# Swapping residues in a minibinder against an Anaeromyxobacter Lrp/AsnC regulator

The target is an Lrp/AsnC family transcriptional regulator from Anaeromyxobacter.

Target sequence: MARTPWNLDEIDLKILKFLQVNNRISNQELAGKIGLSPPACLARCRRLREQGVIKGDVSLVDPAALGYSVFVLMRIALERPREDLLAAFEKKVRDLPEVLQCWTVTGDVDFVLLVCAASIEDYQRFARTVVAAEHNIKSYASDVILSTTKSSFALPIP

Starting binder: DHKFHRLMKDFMRAFNAVDGVPGGRTPENLAAFEAAAQKVEDYAAKNPQHIPRADKYVKPLKKDIAS

All structures and binding effects described here are predicted by computation, not measured at the bench.

## F15W + R53K

With F15W + R53K, computed binding holds roughly steady. In the binder's first helix, Trp15 rests against target Gln124 as Phe15 did. In its third helix, Lys53 keeps arginine's hydrogen bond to the backbone of target Leu146 but loses the packing there. The starting design remains the template, the best design so far and the basis for the next mutant.

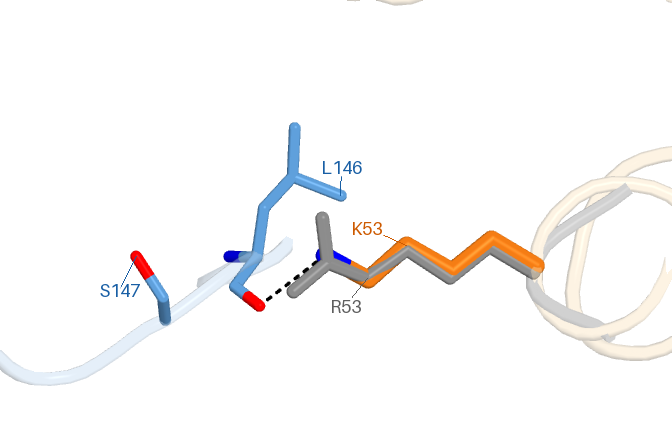
R53K beside target Leu146 and Ser147, with the old side chain in gray, the new one in orange and target residues in blue. In every panel, a dashed line is a polar contact in that particular model; the text counts only contacts that most of the models share.

## H5Q + L61I

H5Q + L61I leaves predicted binding about level. Binder residue 5, in the first helix, only grazes target Leu146 either way. In the third helix, Ile61 keeps leucine's contact with target Ile120 but lets go of Gln124, which binder Asp64 now engages. Neither swap is kept.

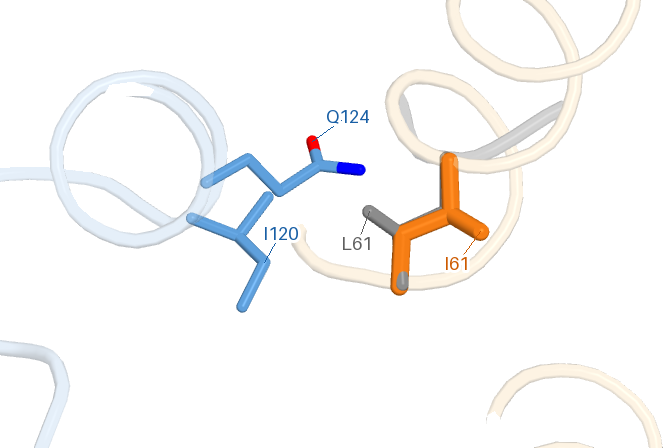
L61I with target Ile120 and Gln124.

## M12Q + Y57L

M12Q + Y57L brings a large predicted loss, and the mutant cannot be placed reliably. In the template, binder Met12 lies against target Ser142 and Val144, while Tyr57 spans target Val70, Ile120, Val144 and Leu146. Polar glutamine and smaller leucine probably cover this greasy patch poorly.

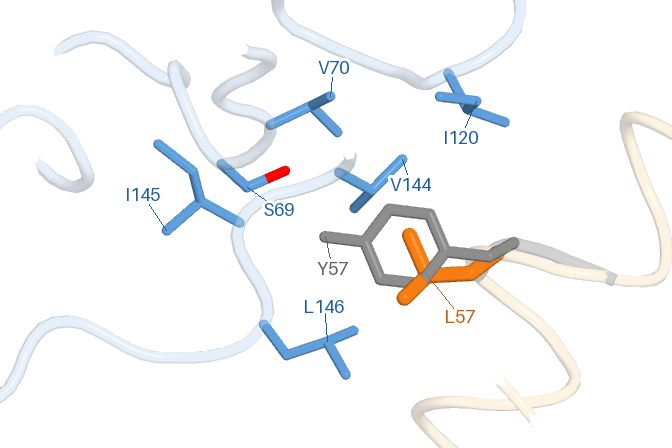
Y57L laid onto the earlier pose, with target Val70, Ile120, Val144 and Leu146.

## H5M + N16V

Computed binding goes down sharply with H5M + N16V, leaving no trustworthy pose. Binder His5 is peripheral, but Asn16, in the first helix, touches target Ala141 and Ser142 and hydrogen-bonds to the Ser142 backbone. Valine's side chain cannot make that bond, so it is the likelier culprit.

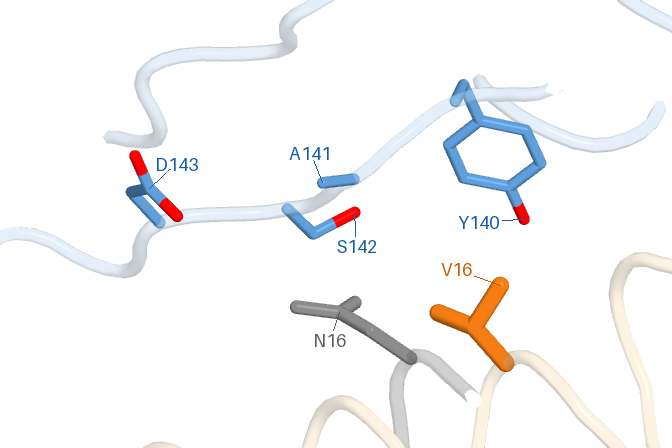
N16V near target Ala141 and Ser142.

## R53Y + K56N

R53Y + K56N makes little difference to computed binding. Binder Tyr53 reproduces arginine's packing and backbone hydrogen bond at target Leu146. Nearby, the shorter Asn56 gives up lysine's bond to the target Ser69 backbone and merely brushes Ile120, suggesting that this bond is dispensable. The template stays.

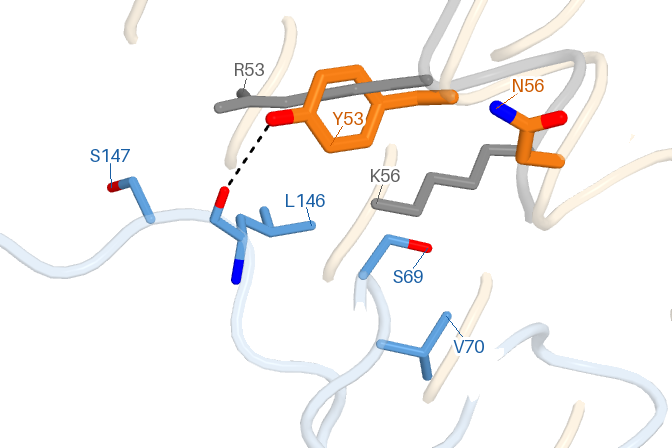
R53Y and K56N with target Ser69, Val70, Leu146 and Ser147.

## M8L + P22T

M8L + P22T gives a predicted loss, with an uncertain pose. Binder Met8, in the first helix, normally meets target Leu146, and the loop residue Pro22 sits against target Lys138 and Ser139. Leucine may lack the reach, or threonine may loosen a loop that proline stiffens.

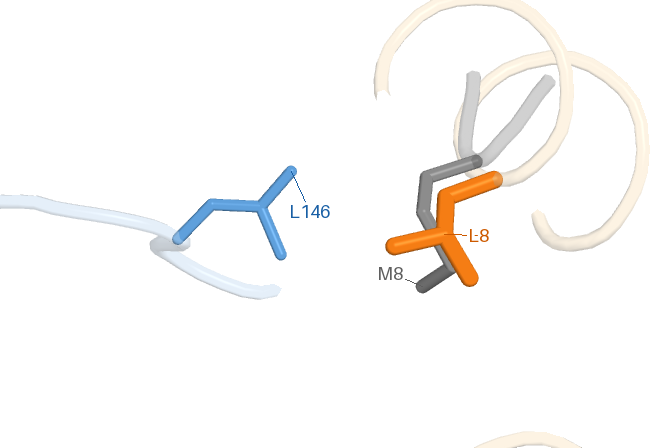
M8L beside target Leu146.

## D19N + V21T

With D19N + V21T, computed binding goes up. In the binder's loop, Asn19 keeps aspartate's hydrogen bonds to target Gln124 and Tyr140 but drops its salt bridge to Arg128. Thr21 lightly touches target Ser139, where valine had no steady contact.

Binder Asp64 still pairs with Arg128 and adds a bond to Gln124, while Tyr57 slips off target Leu146. A neutral amide may be cheaper to bury than a charge, though neither swap is tested alone. This mutant becomes the template.

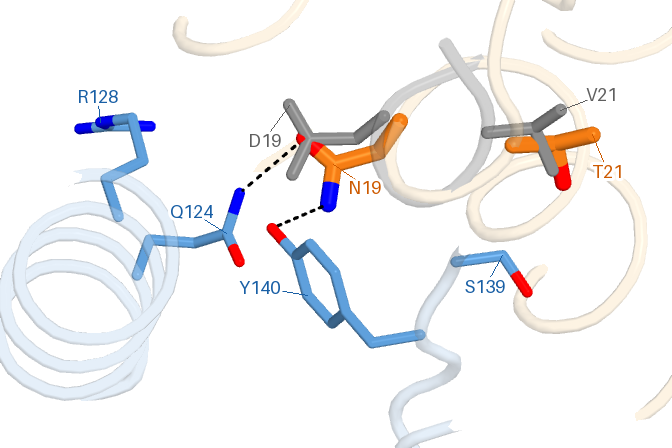
D19N and V21T with target Gln124, Arg128, Ser139 and Tyr140.

## M12F + R53M

M12F + R53M yields a predicted gain. Binder Phe12 keeps methionine's contact with target Val144 but leaves Ser142. Met53 loses arginine's hydrogen bond and only skims target Leu146, which binder Tyr57 contacts again. The contacts alone do not explain the gain, though a rigid aromatic ring may suit the nonpolar Val144. Both swaps join the template.

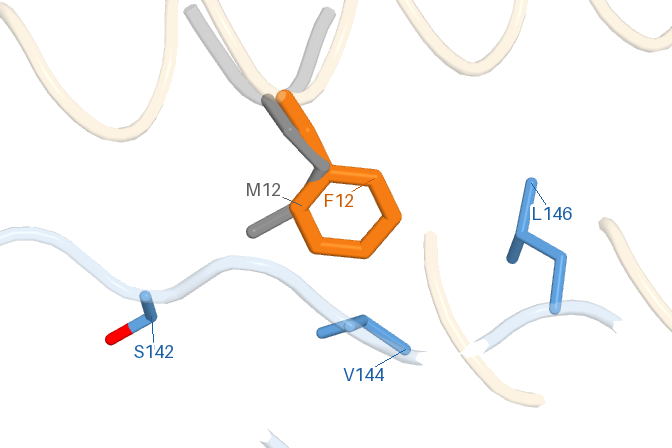
M12F with target Ser142, Val144 and Leu146.

## F15L + N16D

Computed binding goes down with F15L + N16D. Binder Leu15 hardly reaches target Gln124, which the phenyl ring covered. Asp16 preserves the bond to the target Ser142 backbone, yet packs only against Ala141. The binder's loop also loosens, as Asn19 releases target Tyr140 and Pro22 leaves Lys138 and Ser139. Keeping the Ser142 bond is apparently not enough.

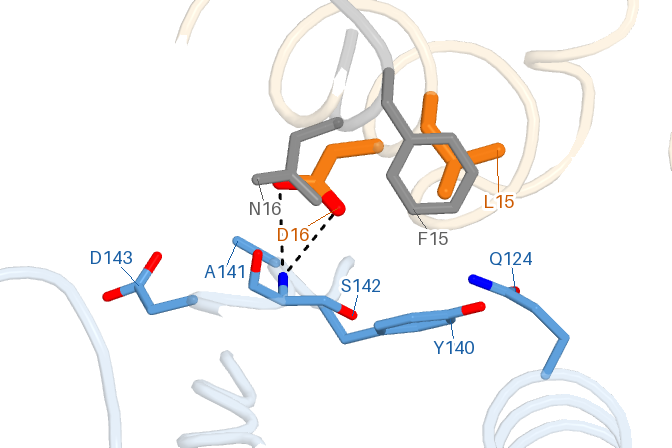
N16D and F15L with target Gln124, Tyr140, Ala141 and Ser142.

## F15Q + N16W

F15Q + N16W causes a steep predicted loss, and no dependable pose emerges. Glutamine removes the binder's ring beside target Gln124, while tryptophan is probably too bulky for Asn16's place against target Ala141 and Ser142.

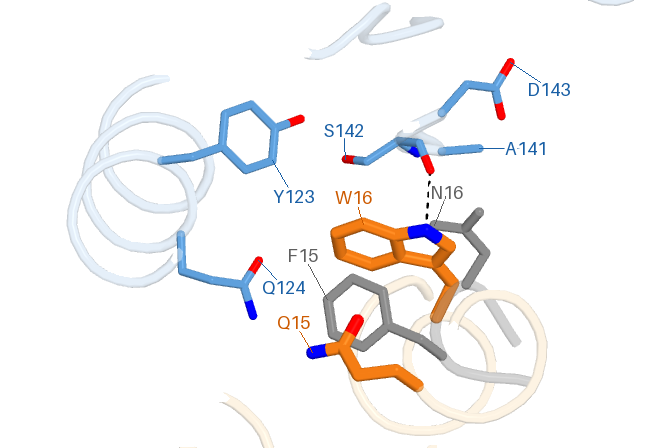
N16W and F15Q near target Gln124, Ala141 and Ser142.

## F15I + G20A

With F15I + G20A, computed binding falls a long way and the placement is unreliable. Isoleucine replaces the binder's flat ring at target Gln124 with a branched chain. Binder Gly20, in the loop, forms a backbone-to-backbone hydrogen bond with target Tyr140, and even a methyl group could crowd that approach or disfavor the turn.

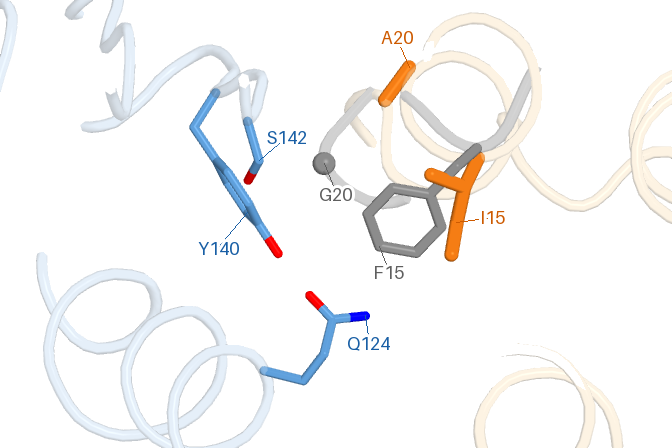
F15I and G20A with target Gln124, Tyr140 and Ser142.

## N16H + L61G

A large predicted loss follows N16H + L61G, again without a credible pose. Histidine can form hydrogen bonds but may not match binder Asn16's geometry at target Ser142. Glycine strips away binder Leu61's packing against target Ile120 and Gln124, and tends to weaken helices.

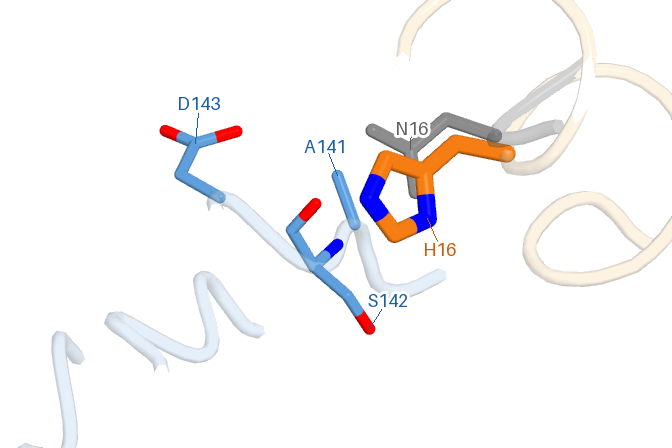
N16H laid onto the earlier pose, with target Ala141, Ser142 and Asp143.

## F12E + N16T

F12E + N16T sends computed binding far down, leaving the pose unresolved. Glutamate puts a charge where binder Phe12 covered the hydrophobic target Val144. Threonine is shorter than Asn16 and may not reach the target Ser142 backbone.

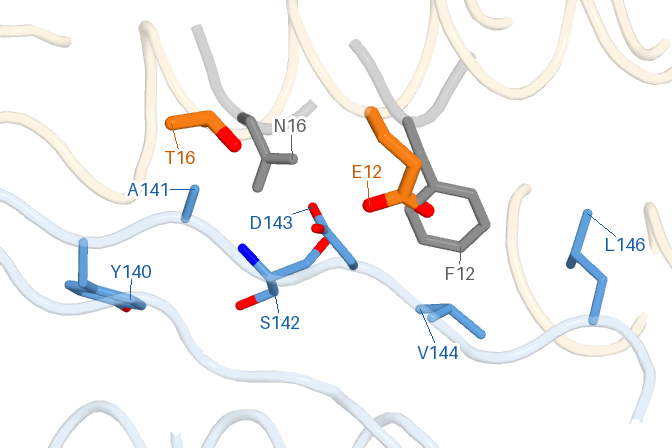
N16T and F12E near target Ala141, Ser142 and Val144.

## N16L + D64Y

For N16L + D64Y, the predicted loss is large and no pose is convincing. Leucine is close to binder Asn16 in size but lacks its amide for bonding to target Ser142. Tyrosine removes the charge with which binder Asp64, in the third helix, pairs with target Arg128. Either could be costly.

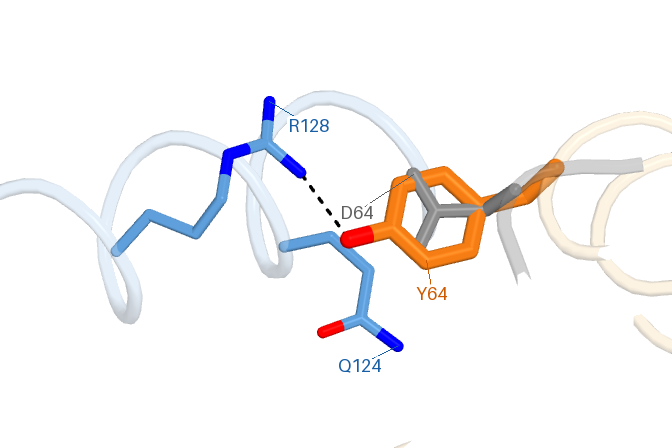
D64Y with target Gln124 and Arg128.

## F15Y + L61V

Computed binding drops heavily with F15Y + L61V. Binder Tyr15 gains a hydrogen bond to target Gln124, but Asn19 and Asp64 lose theirs, so the new hydroxyl may be competing with them. The smaller Val61 only grazes target Ile120 and Gln124, and binder Tyr57 leaves target Leu146. A new hydrogen bond need not improve an interface.

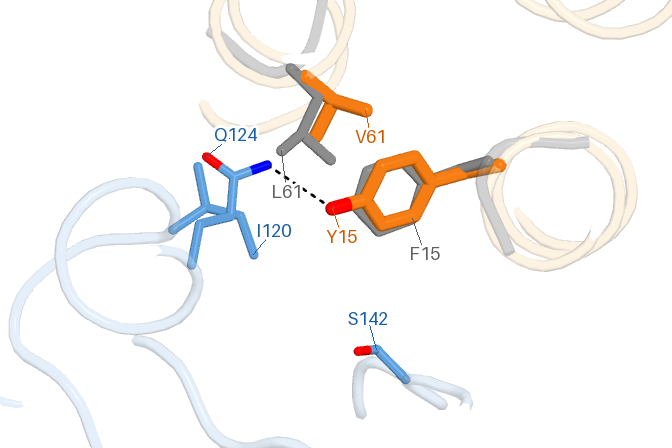
L61V and F15Y with target Ile120, Gln124 and Ser142.

## H5E + V18I

H5E + V18I produces a predicted gain. Binder Glu5 just brushes target Leu146, where His5 has no steady contact in the template. Residue 18, also in the first helix, makes no lasting target contact either way, and binder Tyr57 loses Leu146. These contacts do not account for the result; a steadier helix is one possibility. Both swaps are carried forward.

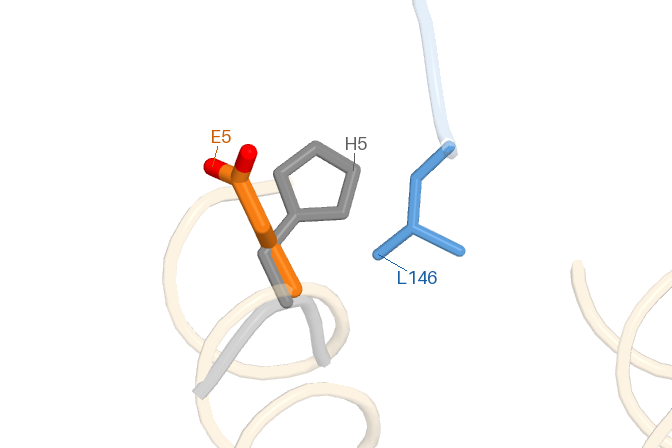
H5E beside target Leu146.

## G20Y + P22H

G20Y + P22H leads to a large predicted loss. The backbone of binder Tyr20 bonds to target Ser139 instead of Tyr140, His22 abandons proline's contacts with target Lys138 and Ser139, and Asn19 loses its bonds to target Gln124 and Tyr140. The loop seems to have shifted out of register.

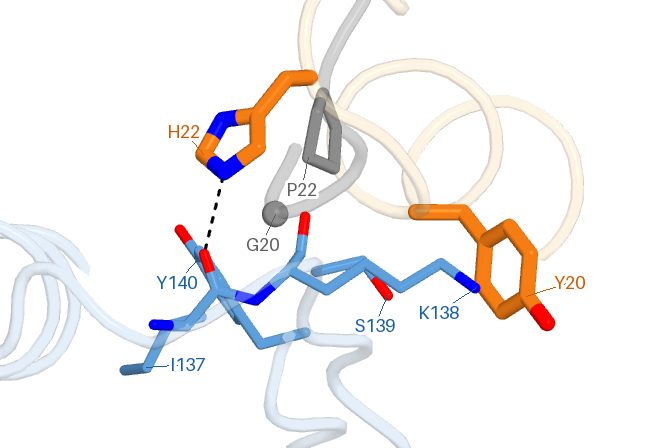
G20Y and P22H, with the old binder laid onto the new pose, near target Lys138, Ser139 and Tyr140.

## G20W + P60R

With G20W + P60R, computed binding goes down steeply and the binder finds no reliable position. Tryptophan likely disrupts binder Gly20's backbone pairing with target Tyr140. In the third helix, compact Pro60 fits against target Ile120 and Glu121. Arginine might pair with that glutamate, but no benefit shows here.

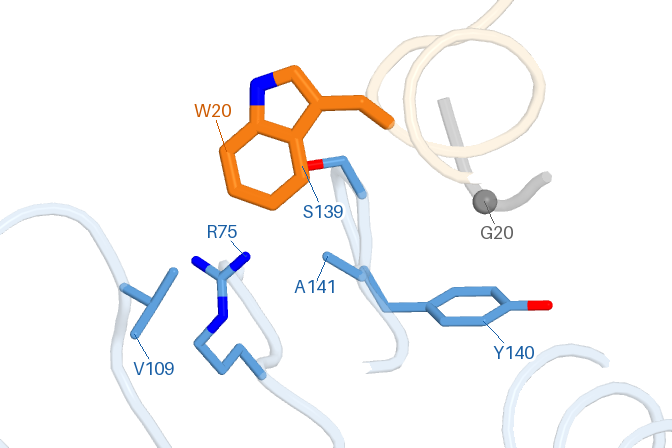
G20W laid onto the earlier pose, with target Ser139, Tyr140 and Ala141.

## N16S + L61N

N16S + L61N ends in a large predicted loss, with the pose in doubt. Serine may be too short to replace binder Asn16 at target Ser142, and Asn61 offers a polar group where leucine met the nonpolar target Ile120. The template stands.

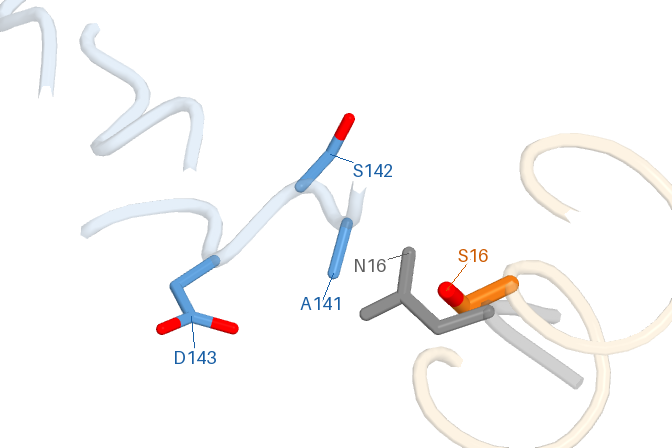
N16S near target Ala141, Ser142 and Asp143.

## The final design

The best design is the H5E + V18I mutant, which also carries D19N + V21T and M12F + R53M. It has a confidently modelled interface and a large predicted gain over the start.

Final binder: DHKFERLMKDFFRAFNAINGTPGGRTPENLAAFEAAAQKVEDYAAKNPQHIPMADKYVKPLKKDIAS

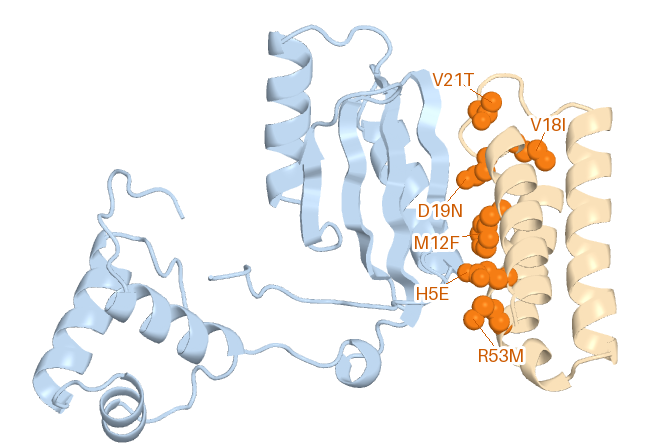
The final complex, with the target in pale blue, the binder in pale orange and side chains that differ from the start as orange spheres.

## What this target wants from a binder

Swaps always come in pairs, so preferences at single positions are inferences. The predictions favor hydrophobic cover for target Val70, Ile120, Val144 and Leu146, supplied by binder Met8, Phe12, Tyr57, Pro60 and Leu61. Methionine also serves at position 12, and isoleucine at 61.

Along the target strand from Lys138 to Ser142, they favor binder Asn16, Gly20 and Pro22: an amide to bond with the backbone, a residue with no side chain, and a rigid ring. Every mutant that alters one of these loses computed binding.

Around target Gln124 and Arg128, they favor neutral Asn19, acidic Asp64 and phenylalanine or tryptophan at binder position 15, although Phe15 is not a clear contact in the final model. Binder positions 5, 53 and perhaps 56 are more forgiving.

The predictions argue against polar residues at binder position 12, smaller or polar ones at 61, any side chain at 20, and a tyrosine or nonaromatic residue at 15.